The target is a RelE/StbE family addiction module toxin from Pseudomonadota, possibly a single domain of it: MKLVWSRFALSDRDSIFSYIEAENPRAAVHVDEQIANAARRLLDFPDSGRPGRVAGTRELVIPRTSYVAAYLVDGDTVRILRVLHGAQMWPDEVTNDD

The starting binder is an antibody Fv: VH: QVQLLESGGKLVKPGGSLRLSCAASGFTFSSYPMIWIRQAPGKGLEWISYITGTLGITIYADSLMGRFTISRDNAKNSLYLQMNSLRTEDTAVYYCARESIVFGSSGLPQLITDHWGQGTLVTVSS VL: DIVMTQSPLSLPVTPGEPASISCRSSQSLLNPYVVSLLEWYLQKPGQSPQLLIYLGSNRASGVPDRFSGSGSGTDFTLKISRVEAEDAGVYYCMQSLDNKPTFGGGTKVEIK

A model of the two together, with the target as the first chain:
């Protein structure tokens, strides 16, 4: 299994880091390490995330943070699509009526 | 006013090394991802590499075969491209460029390439 | 790699007339987490590229309203409603959906 970060997910990590760093630089490092470590564990446990809000994706709650990694598995590759705050409005939310 | 200025392009023999620089001004450099793009004479554009703003995480085009290294020094507002084992096919104008965050209709941040430097010419020839 | 195919390669245009440039991707540029990531650039003679259109259809700052982008999925079009002399140059489309952005081969717009 290979871990690939989309450009967007890397930008998400940077934005999260900068946001936290403004108030607490040590916490910013810790949160980014948690994000990276959680993503690496998907190499051993690619199905550990739940089915994502977007069809064909999965979501991994990042432990001890409010962040969620959206990802997919394509052959032997785990691709991290986005890292978003759990309370954020997600695109193309699927209504349960449909 | 956003400005990006590349420098360091020159004539180099095959197998040589060269370091390109890109000086940034008019924006908070550390907040923006940066990229290198090249254009061989009379040819189209080829993306080379990407680096995130604060964390410095990098992505490279496979065609480089590990010969190029992107880096940045946020304290100096500078982006770099270290080029090793240069080949004649690396002859090109090299541009640095900035990626910016825009918001689509979903409200999620998106990345676009919004500003380019003027370019610096690298010639690899015997 | 996502292959970007532009047509035509060369487009001679009379000033004041419309122009249309096509760009086709080898796979869909739609992503639920990211809108259609297609950008259009103009490289004027002797200059670096400049951004014209982003996210398929949004004009970049300072770009005149005679430029418009349309399309989605795999087929995209850049239109210039009334070509002016300053519009001469090479137009490139670029997909930025993948981690390795790729450019079309370019369309040279020449003013007759």
């Amino acid at each position: 299994m290979k871990l690939v970060w989309s450009r967007f997910a890397l930008s998400d990590r940077d934005s999260i880091f900068s946001y936290i760093e403004a108030e607490n630089p040590r916490a910013a490092v810790h949160v980014d390490e948690q994000i990276a470590n959680a993503a690496r564990r998907l190499l051993d446990f690619p199905d550990s995330g739940r089915p994502g809000r977007v069809a064909g994706t999965r979501e991994l709650v990042i432990p001890r943070t409010s962040y969620v990694a959206a990802y997919l598995v394509d052959g032997d590759t785990v691709r991290i699509l986005r890292v978003l705050h759990g309370a954020q409005m997600w695109p193309d939310e699927v209504t349960n009526d449909d | 006013q956003v400005q990006l200025l590349e420098s360091g392009g020159k004539l180099v023999k095959p197998g040589g090394s060269l370091r390109l620089s890109c000086a940034a001004s008019g924006f908070t450099f550390s907040s923006y991802p940066m990229i290198w793009i090249r254009q061989a004479p009379g040819k189209g554009l080829e993306w080379i590499s990407y680096i995130t703003g604060t964390l410095g995480i990098t992505i490279y085009a496979d065609s480089l075969m590990g010969r190029f290294t992107i880096s940045r020094d946020n304290a100096k507002n500078s982006l770099y491209l270290q080029m090793n084992s240069l080949r004649t096919e690396d002859t090109a104008v090299y541009y640095c460029a900035r990626e910016s965050i825009v918001f689509g209709s979903s409200g999620l941040p998106q990345l676009i390439t919004d500003h380019w430097g003027q370019g610096t010419l690298v010639t690899v020839s015997s | 790699d996502i292959v970007m195919t532009q047509s035509p390669l060369s487009l001679p245009v009379t000033p004041g007339e419309p122009a249309s440039i096509s760009c086709r991707s080898s796979q869909s540029l739609l992503n639920p987490y990211v809108v259609s990531l297609l950008e259009w650039y103009l490289q004027k003679p002797g200059q670096s590229p400049q951004l014209l259109i982003y996210l398929g259809s949004n004009r970049a700052s300072g770009v005149p309203d005679r430029f418009s982008g349309s399309g989605s999925g795999t087929d995209f079009t850049l239109k210039i409603s009334r070509v002016e002399a300053e519009d001469a140059g090479v137009y490139y489309c670029m997909q930025s959906l993948d981690n390795k952005p790729t450019f079309g081969g370019g369309t040279k717009v020449e003013i007759k």

The site centres on a helix presenting R7, F8, L10, S11, D14, F17 and S18. CDR-H2 lies along it around D14, while CDR-L3 holds the R7 end. CDR-H3 and CDR-L1 meet F8 and extend to a second patch, made of strand residues L81, R82 and L84 and loop residues V54, T57, W90 and P91.

Antibody residues carry H: or L: for the heavy or light chain, target residues have no prefix, and numbering is sequential along each chain. Every structure and outcome here is a computed prediction, and none has been checked at the bench. Each round mutates the working design, the best so far, and is judged against it.

Round 1 is H:T52S, in CDR-H2, where the threonine rests against L10 and D14 and hydrogen-bonds to D14. Introducing it is predicted to lower binding sharply, and the starting design stays. The variant has no reliable docked position. Serine keeps the hydroxyl and lacks only the methyl group, so the branched shape probably matters, perhaps by orienting that hydroxyl or bracing the loop.

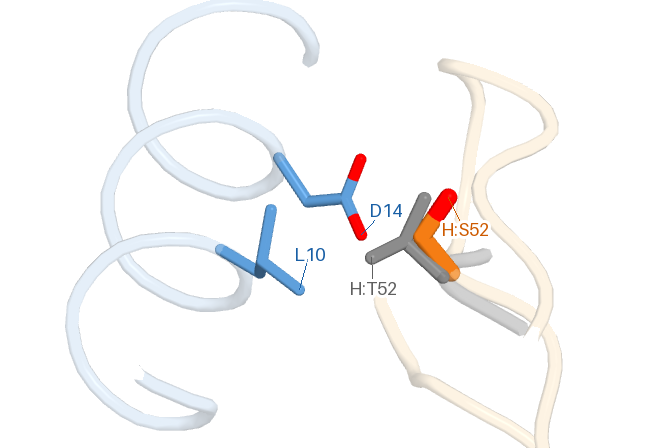
H:T52S beside L10 and D14, with the old side chain gray, the new one orange and target residues blue. Dashes in these pictures mark polar contacts in a single prediction; the text follows the consensus of the predictions, so the two can differ.

Round 2 pairs H:Q110Y in CDR-H3 with L:P32I in CDR-L1. The glutamine only grazes F8 and R82, and the proline touches V54. Computed against the working design, the pair is positive for binding, and both are carried forward. H:Y110 lies against F8, L:I32 reaches V54, T57 and L81, and H:P109 settles onto R82, although L:Y33 lets go of T57 and A70. Better coverage of nonpolar surface plausibly explains the gain, but neither mutation can be credited alone.

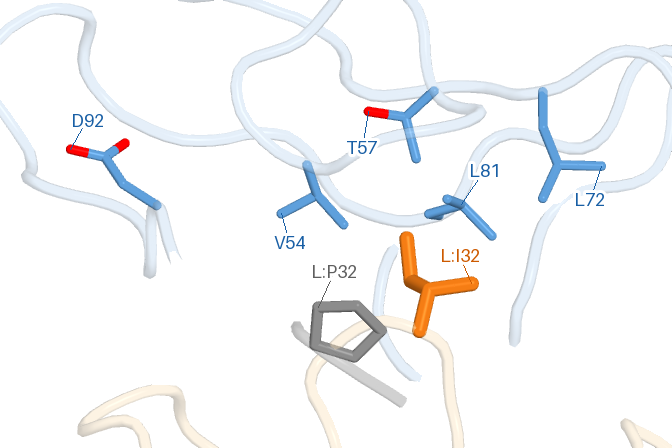
L:P32I among V54, T57, L72, L81 and D92.

Round 3 combines H:T52S with H:G56Y, replacing the threonine on L10 and D14 and a glycine that just brushes D14. This is likely a major setback, and neither is kept. No dependable complex emerges. The serine was enough to do that earlier, so all we learn about the tyrosine is that it offers no rescue.

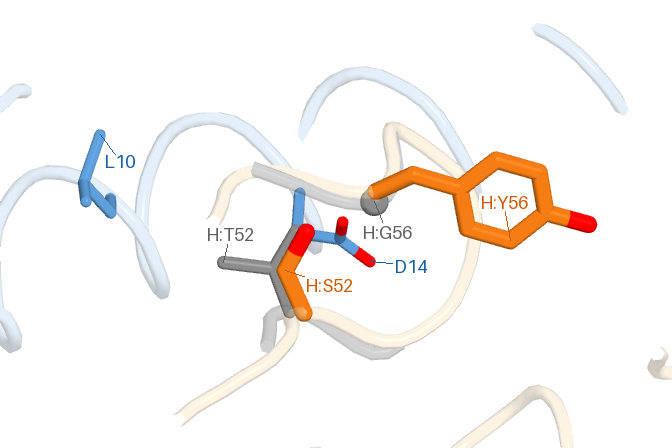
H:T52S and H:G56Y near L10 and D14, with the variant laid onto the earlier design's pose.

Round 4 makes H:L108P and L:D98G. The CDR-H3 leucine contacts L84, and the CDR-L3 aspartate hydrogen-bonds to R7 through its backbone. Here's the deal with this variant: it is predicted to bind much worse, so it is dropped. Its placement on the target is uncertain. Proline restricts a backbone and glycine frees one, so either could disturb its loop, and we cannot tell which is responsible.

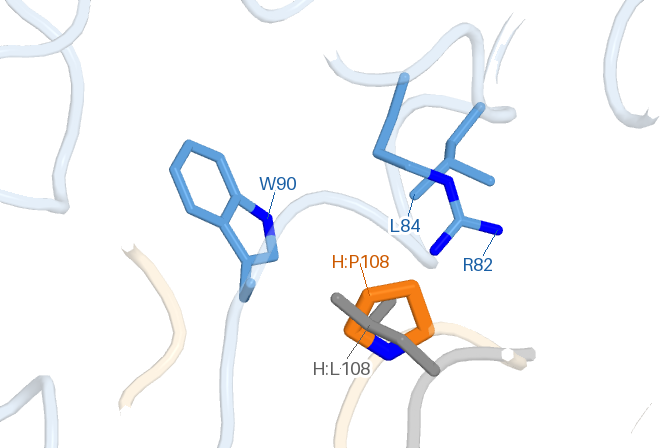
H:L108P near R82, L84 and W90.

Round 5 is H:L111V, at a CDR-H3 leucine nestled against R7, F8 and S11. The modelled grip on the target loosens drastically, and the leucine stays. There is no trustworthy pose to inspect. Valine is shorter and branches next to the backbone, so it may fail to reach the helix while offering nothing polar in exchange.

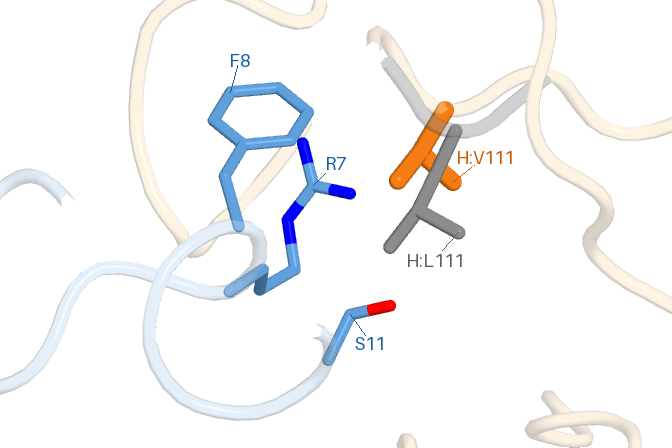
H:L111V near R7, F8 and S11, with the variant overlaid on the earlier design's pose.

Round 6 tries L:S96A in CDR-L3, where the serine's backbone hydrogen-bonds to R7. Introducing alanine should leave binding about as it is, and the working design is unchanged. The same bond persists, which suggests the hydroxyl contributes little.

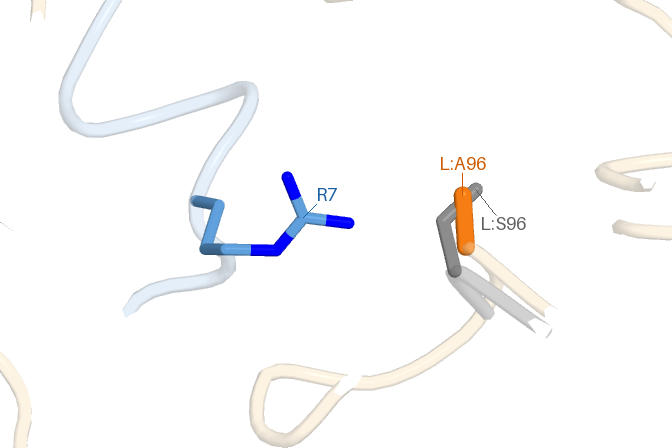
L:S96A next to R7.

Round 7 is H:L111N, again replacing the leucine against R7, F8 and S11. The computed outcome is strongly positive for binding, and this becomes the working design. Asparagine trades the leucine's packing for a hydrogen bond to S11. Elsewhere, the H:T54 side chain loses its bond to D14 and L:Y33 leaves P91. Asparagine has roughly leucine's shape and reach, so the likely advantage is a polar partner for a serine hydroxyl that previously faced hydrocarbon.

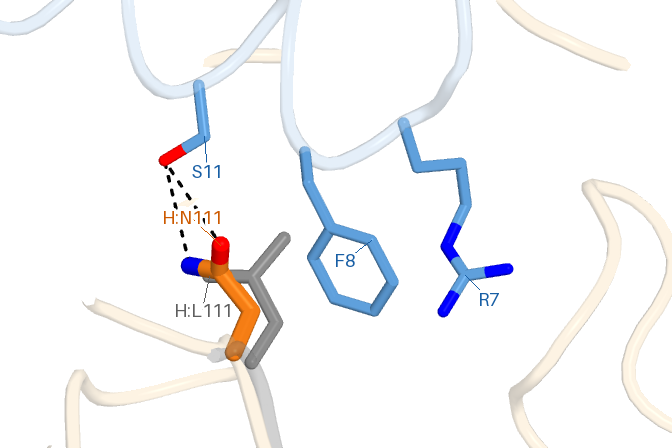
H:L111N with R7, F8 and S11.

Round 8 makes L:S96W, at the serine whose backbone holds R7. This is likely a setback, and it is not adopted. Tryptophan keeps the bond and leans on R7, and H:N111 gains a backbone bond to that arginine. However, H:Y50, H:I59 and L:D98 all lose contact with it. The large ring seems to disrupt an already well-organized pocket.

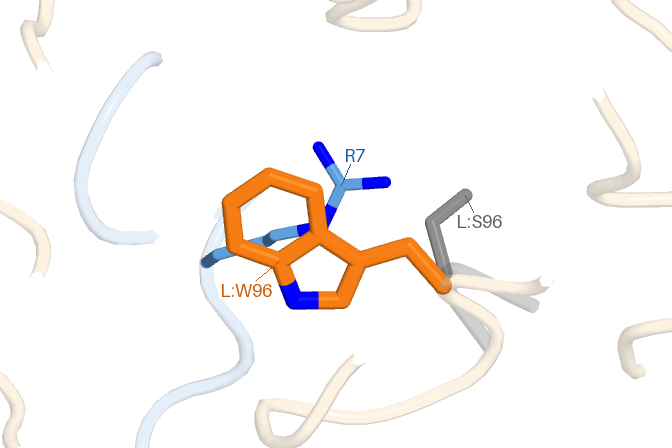
L:S96W next to R7.

Round 9 joins H:T52P to L:L97I. The threonine sits on L10 and bonds to D14, while the CDR-L3 leucine has no lasting target contact. The variant is predicted to bind worse, and both are discarded. Proline still touches D14 but gives up L10 and the hydrogen bond, and L:I97 stays clear of the target. H:T54 regains its side-chain bond to D14 but leaves F17, and L:D98 releases R7. The missing hydroxyl is a reasonable suspect, although the light-chain mutation may contribute.

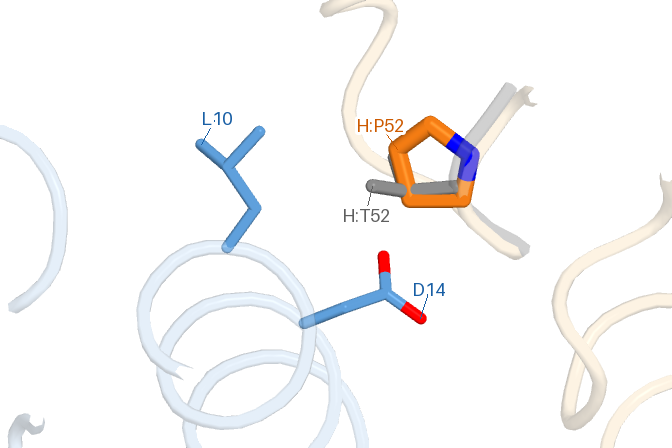
H:T52P beside L10 and D14.

Round 10 is H:Y32H, at a CDR-H1 tyrosine with no steady hold on the target. The predicted grip tightens, and the histidine joins the working design. It makes no steady contact either, so the interface does not explain the gain. An indirect effect on neighbouring loops is possible.

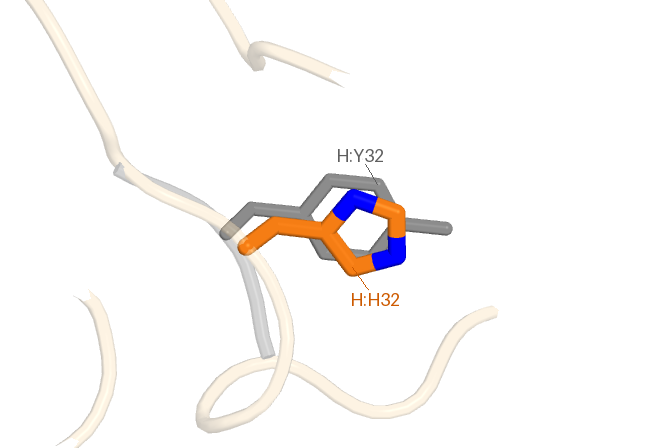
H:Y32H, with no target residue close enough to draw.

Round 11 tries H:I101F in CDR-H3, where the isoleucine skims S15. Introducing phenylalanine is expected to leave binding essentially unchanged, so isoleucine stays. The ring lies against S11, H:Y50 gains a hydrogen bond to S11, H:L108 meets R82 and H:N111 meets F8. These additions bring no clear return, perhaps because a small polar residue offers an aromatic ring little to bury.

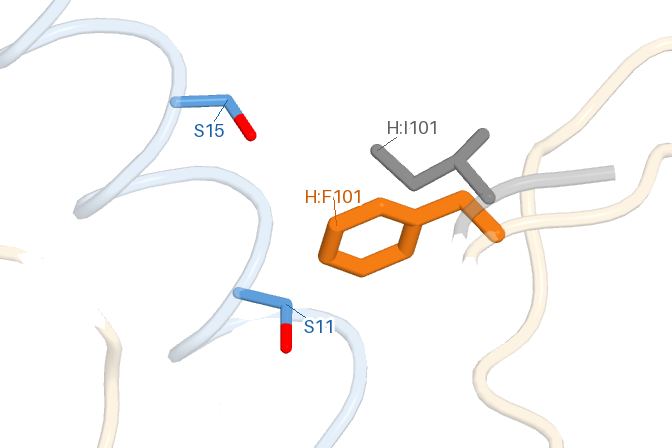
H:I101F near S11 and S15.

Round 12 combines H:T54V with H:L108I. The threonine touches F17 and bonds to S18 and, through its backbone, to D14; the leucine contacts L84 and P91. Against the working design, the computed result is flat, and neither is kept. Valine retains F17 and the backbone bond but loses S18, and isoleucine retains only P91. H:P109 shifts its packing from R82 to L84, H:Y50 and L:Y33 gain bonds to the target backbone, and H:Y110 and L:I32 slip off F8 and T57. Gains and losses may simply cancel.

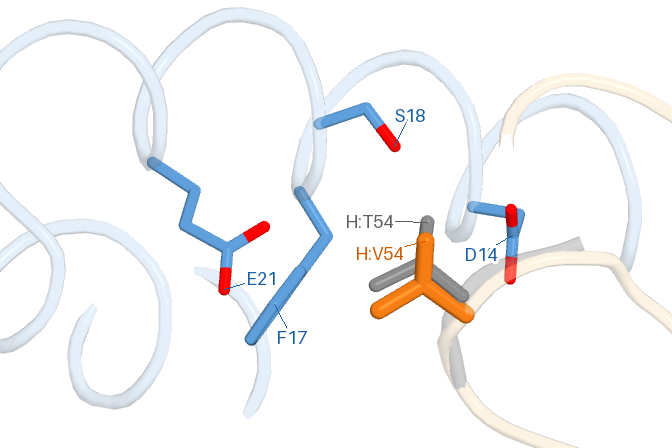
H:T54V with D14, F17, S18 and E21.

Round 13 is H:N111L, exchanging the asparagine bonded to S11 for the original leucine. This is likely a large setback, and asparagine stays. Leucine rests against F8 and S11, and H:T54 recovers its side-chain bond to D14, but that apparently cannot replace the bond to S11. The result mirrors round 7.

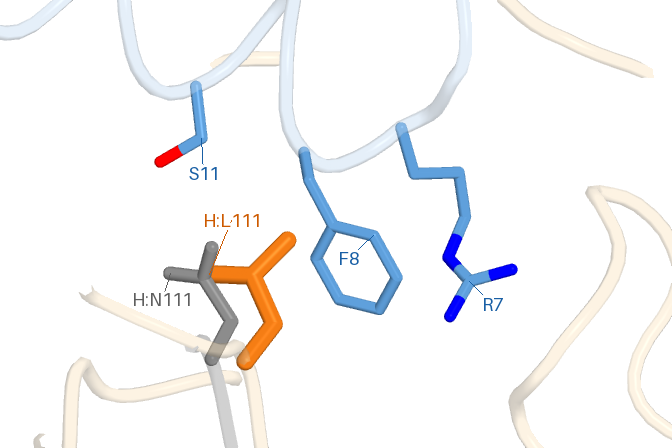
H:N111L with R7, F8 and S11.

Round 14 makes H:I57L together with H:N111L, replacing a CDR-H2 isoleucine on L10 and the asparagine on S11. The variant is predicted to bind worse and is set aside. H:L57 reaches both L10 and R13, while H:L111 again lies against F8 and S11 without a hydrogen bond. H:Y50 gains a bond to the R7 backbone, but H:G53 loses D14, H:L55 loses D32 and L:N99 no longer packs against R7. The drop is smaller than with H:N111L alone, so H:I57L may cushion it, though it was not tried by itself.

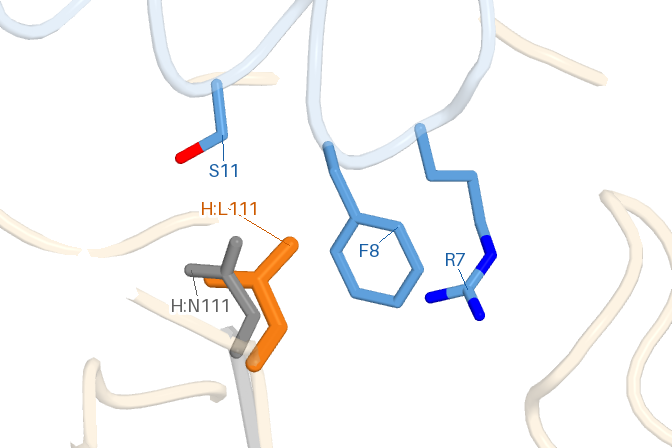
H:N111L in the double mutant, near R7, F8 and S11.

Round 15 is L:S96E, at the serine with the backbone bond to R7. The modelled grip neither tightens nor loosens, so serine remains. Glutamate keeps that bond, adds a salt bridge to R7 and touches F8, while L:Y33 picks up W90. The cost of stripping water from the carboxylate may offset the new attraction.

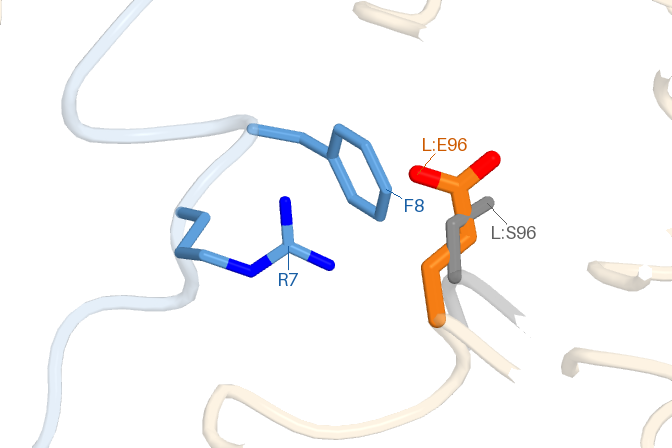
L:S96E with R7 and F8.

Round 16 tries H:L55D in CDR-H2. The leucine lies across R13, D14, F17 and D32, with a backbone bond to D14. Introducing aspartate is predicted to lower binding, and it is not kept. The backbone bond survives, but the packing goes and the new carboxylate sits close to D14 and D32. H:T52 loses its bond to D14, and the H:T54 side chain trades S18 for D14. Charge repulsion and lost nonpolar contact probably both contribute.

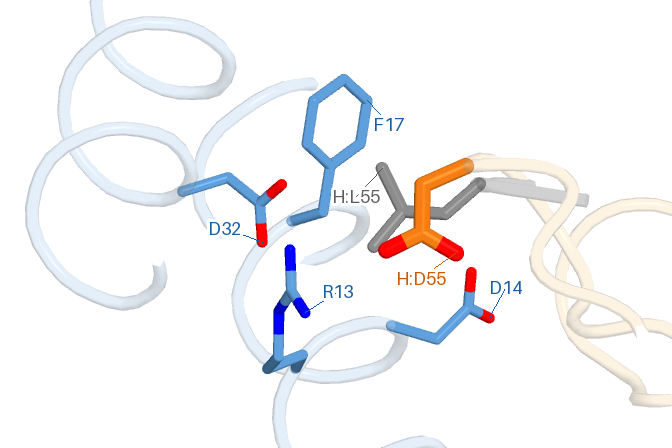
H:L55D among R13, D14, F17 and D32.

The best design overall is the one from round 10, carrying H:Y32H, H:Q110Y, H:L111N and L:P32I. It is predicted to bind far better than the start, with a confidently modelled interface.

Its sequence is: VH: QVQLLESGGKLVKPGGSLRLSCAASGFTFSSHPMIWIRQAPGKGLEWISYITGTLGITIYADSLMGRFTISRDNAKNSLYLQMNSLRTEDTAVYYCARESIVFGSSGLPYNITDHWGQGTLVTVSS VL: DIVMTQSPLSLPVTPGEPASISCRSSQSLLNIYVVSLLEWYLQKPGQSPQLLIYLGSNRASGVPDRFSGSGSGTDFTLKISRVEAEDAGVYYCMQSLDNKPTFGGGTKVEIK

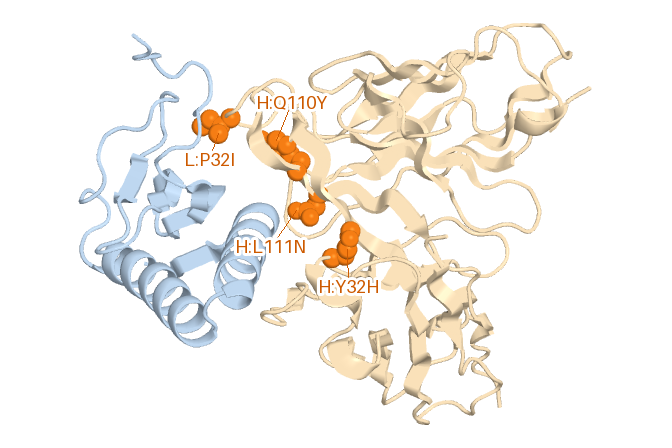
The whole final complex, with the target pale blue, the binder pale orange and side chains that differ from the start as orange spheres.

The predictions favor a binder that meets the helix with well-placed hydrogen bonds. The clearest preference is asparagine at H:111, facing S11, over leucine or valine. Around D14 they favor threonine at H:52, backbone bonds from H:53 to H:55, and a nonpolar side chain at H:55 covering F17. R7 is held largely by the CDR-L3 backbone, flanked by H:Y50 and H:I59, and L:96 accepts serine, alanine or glutamate about equally.

On the nonpolar surfaces, the predictions favor an aromatic H:110 against F8 together with an aliphatic L:32 against V54 and T57, while H:L108, H:P109 and L:Y33 cover R82, L84 and P91. They also prefer histidine to tyrosine at H:32, for reasons the contacts do not reveal. They argue against trimming H:T52 to serine, crowding R7 with tryptophan at L:96, placing an acid at H:55 beside D14 and D32, and combining proline at H:108 with glycine at L:98. Extra contacts alone are a poor guide here, since several variants add them with no predicted gain.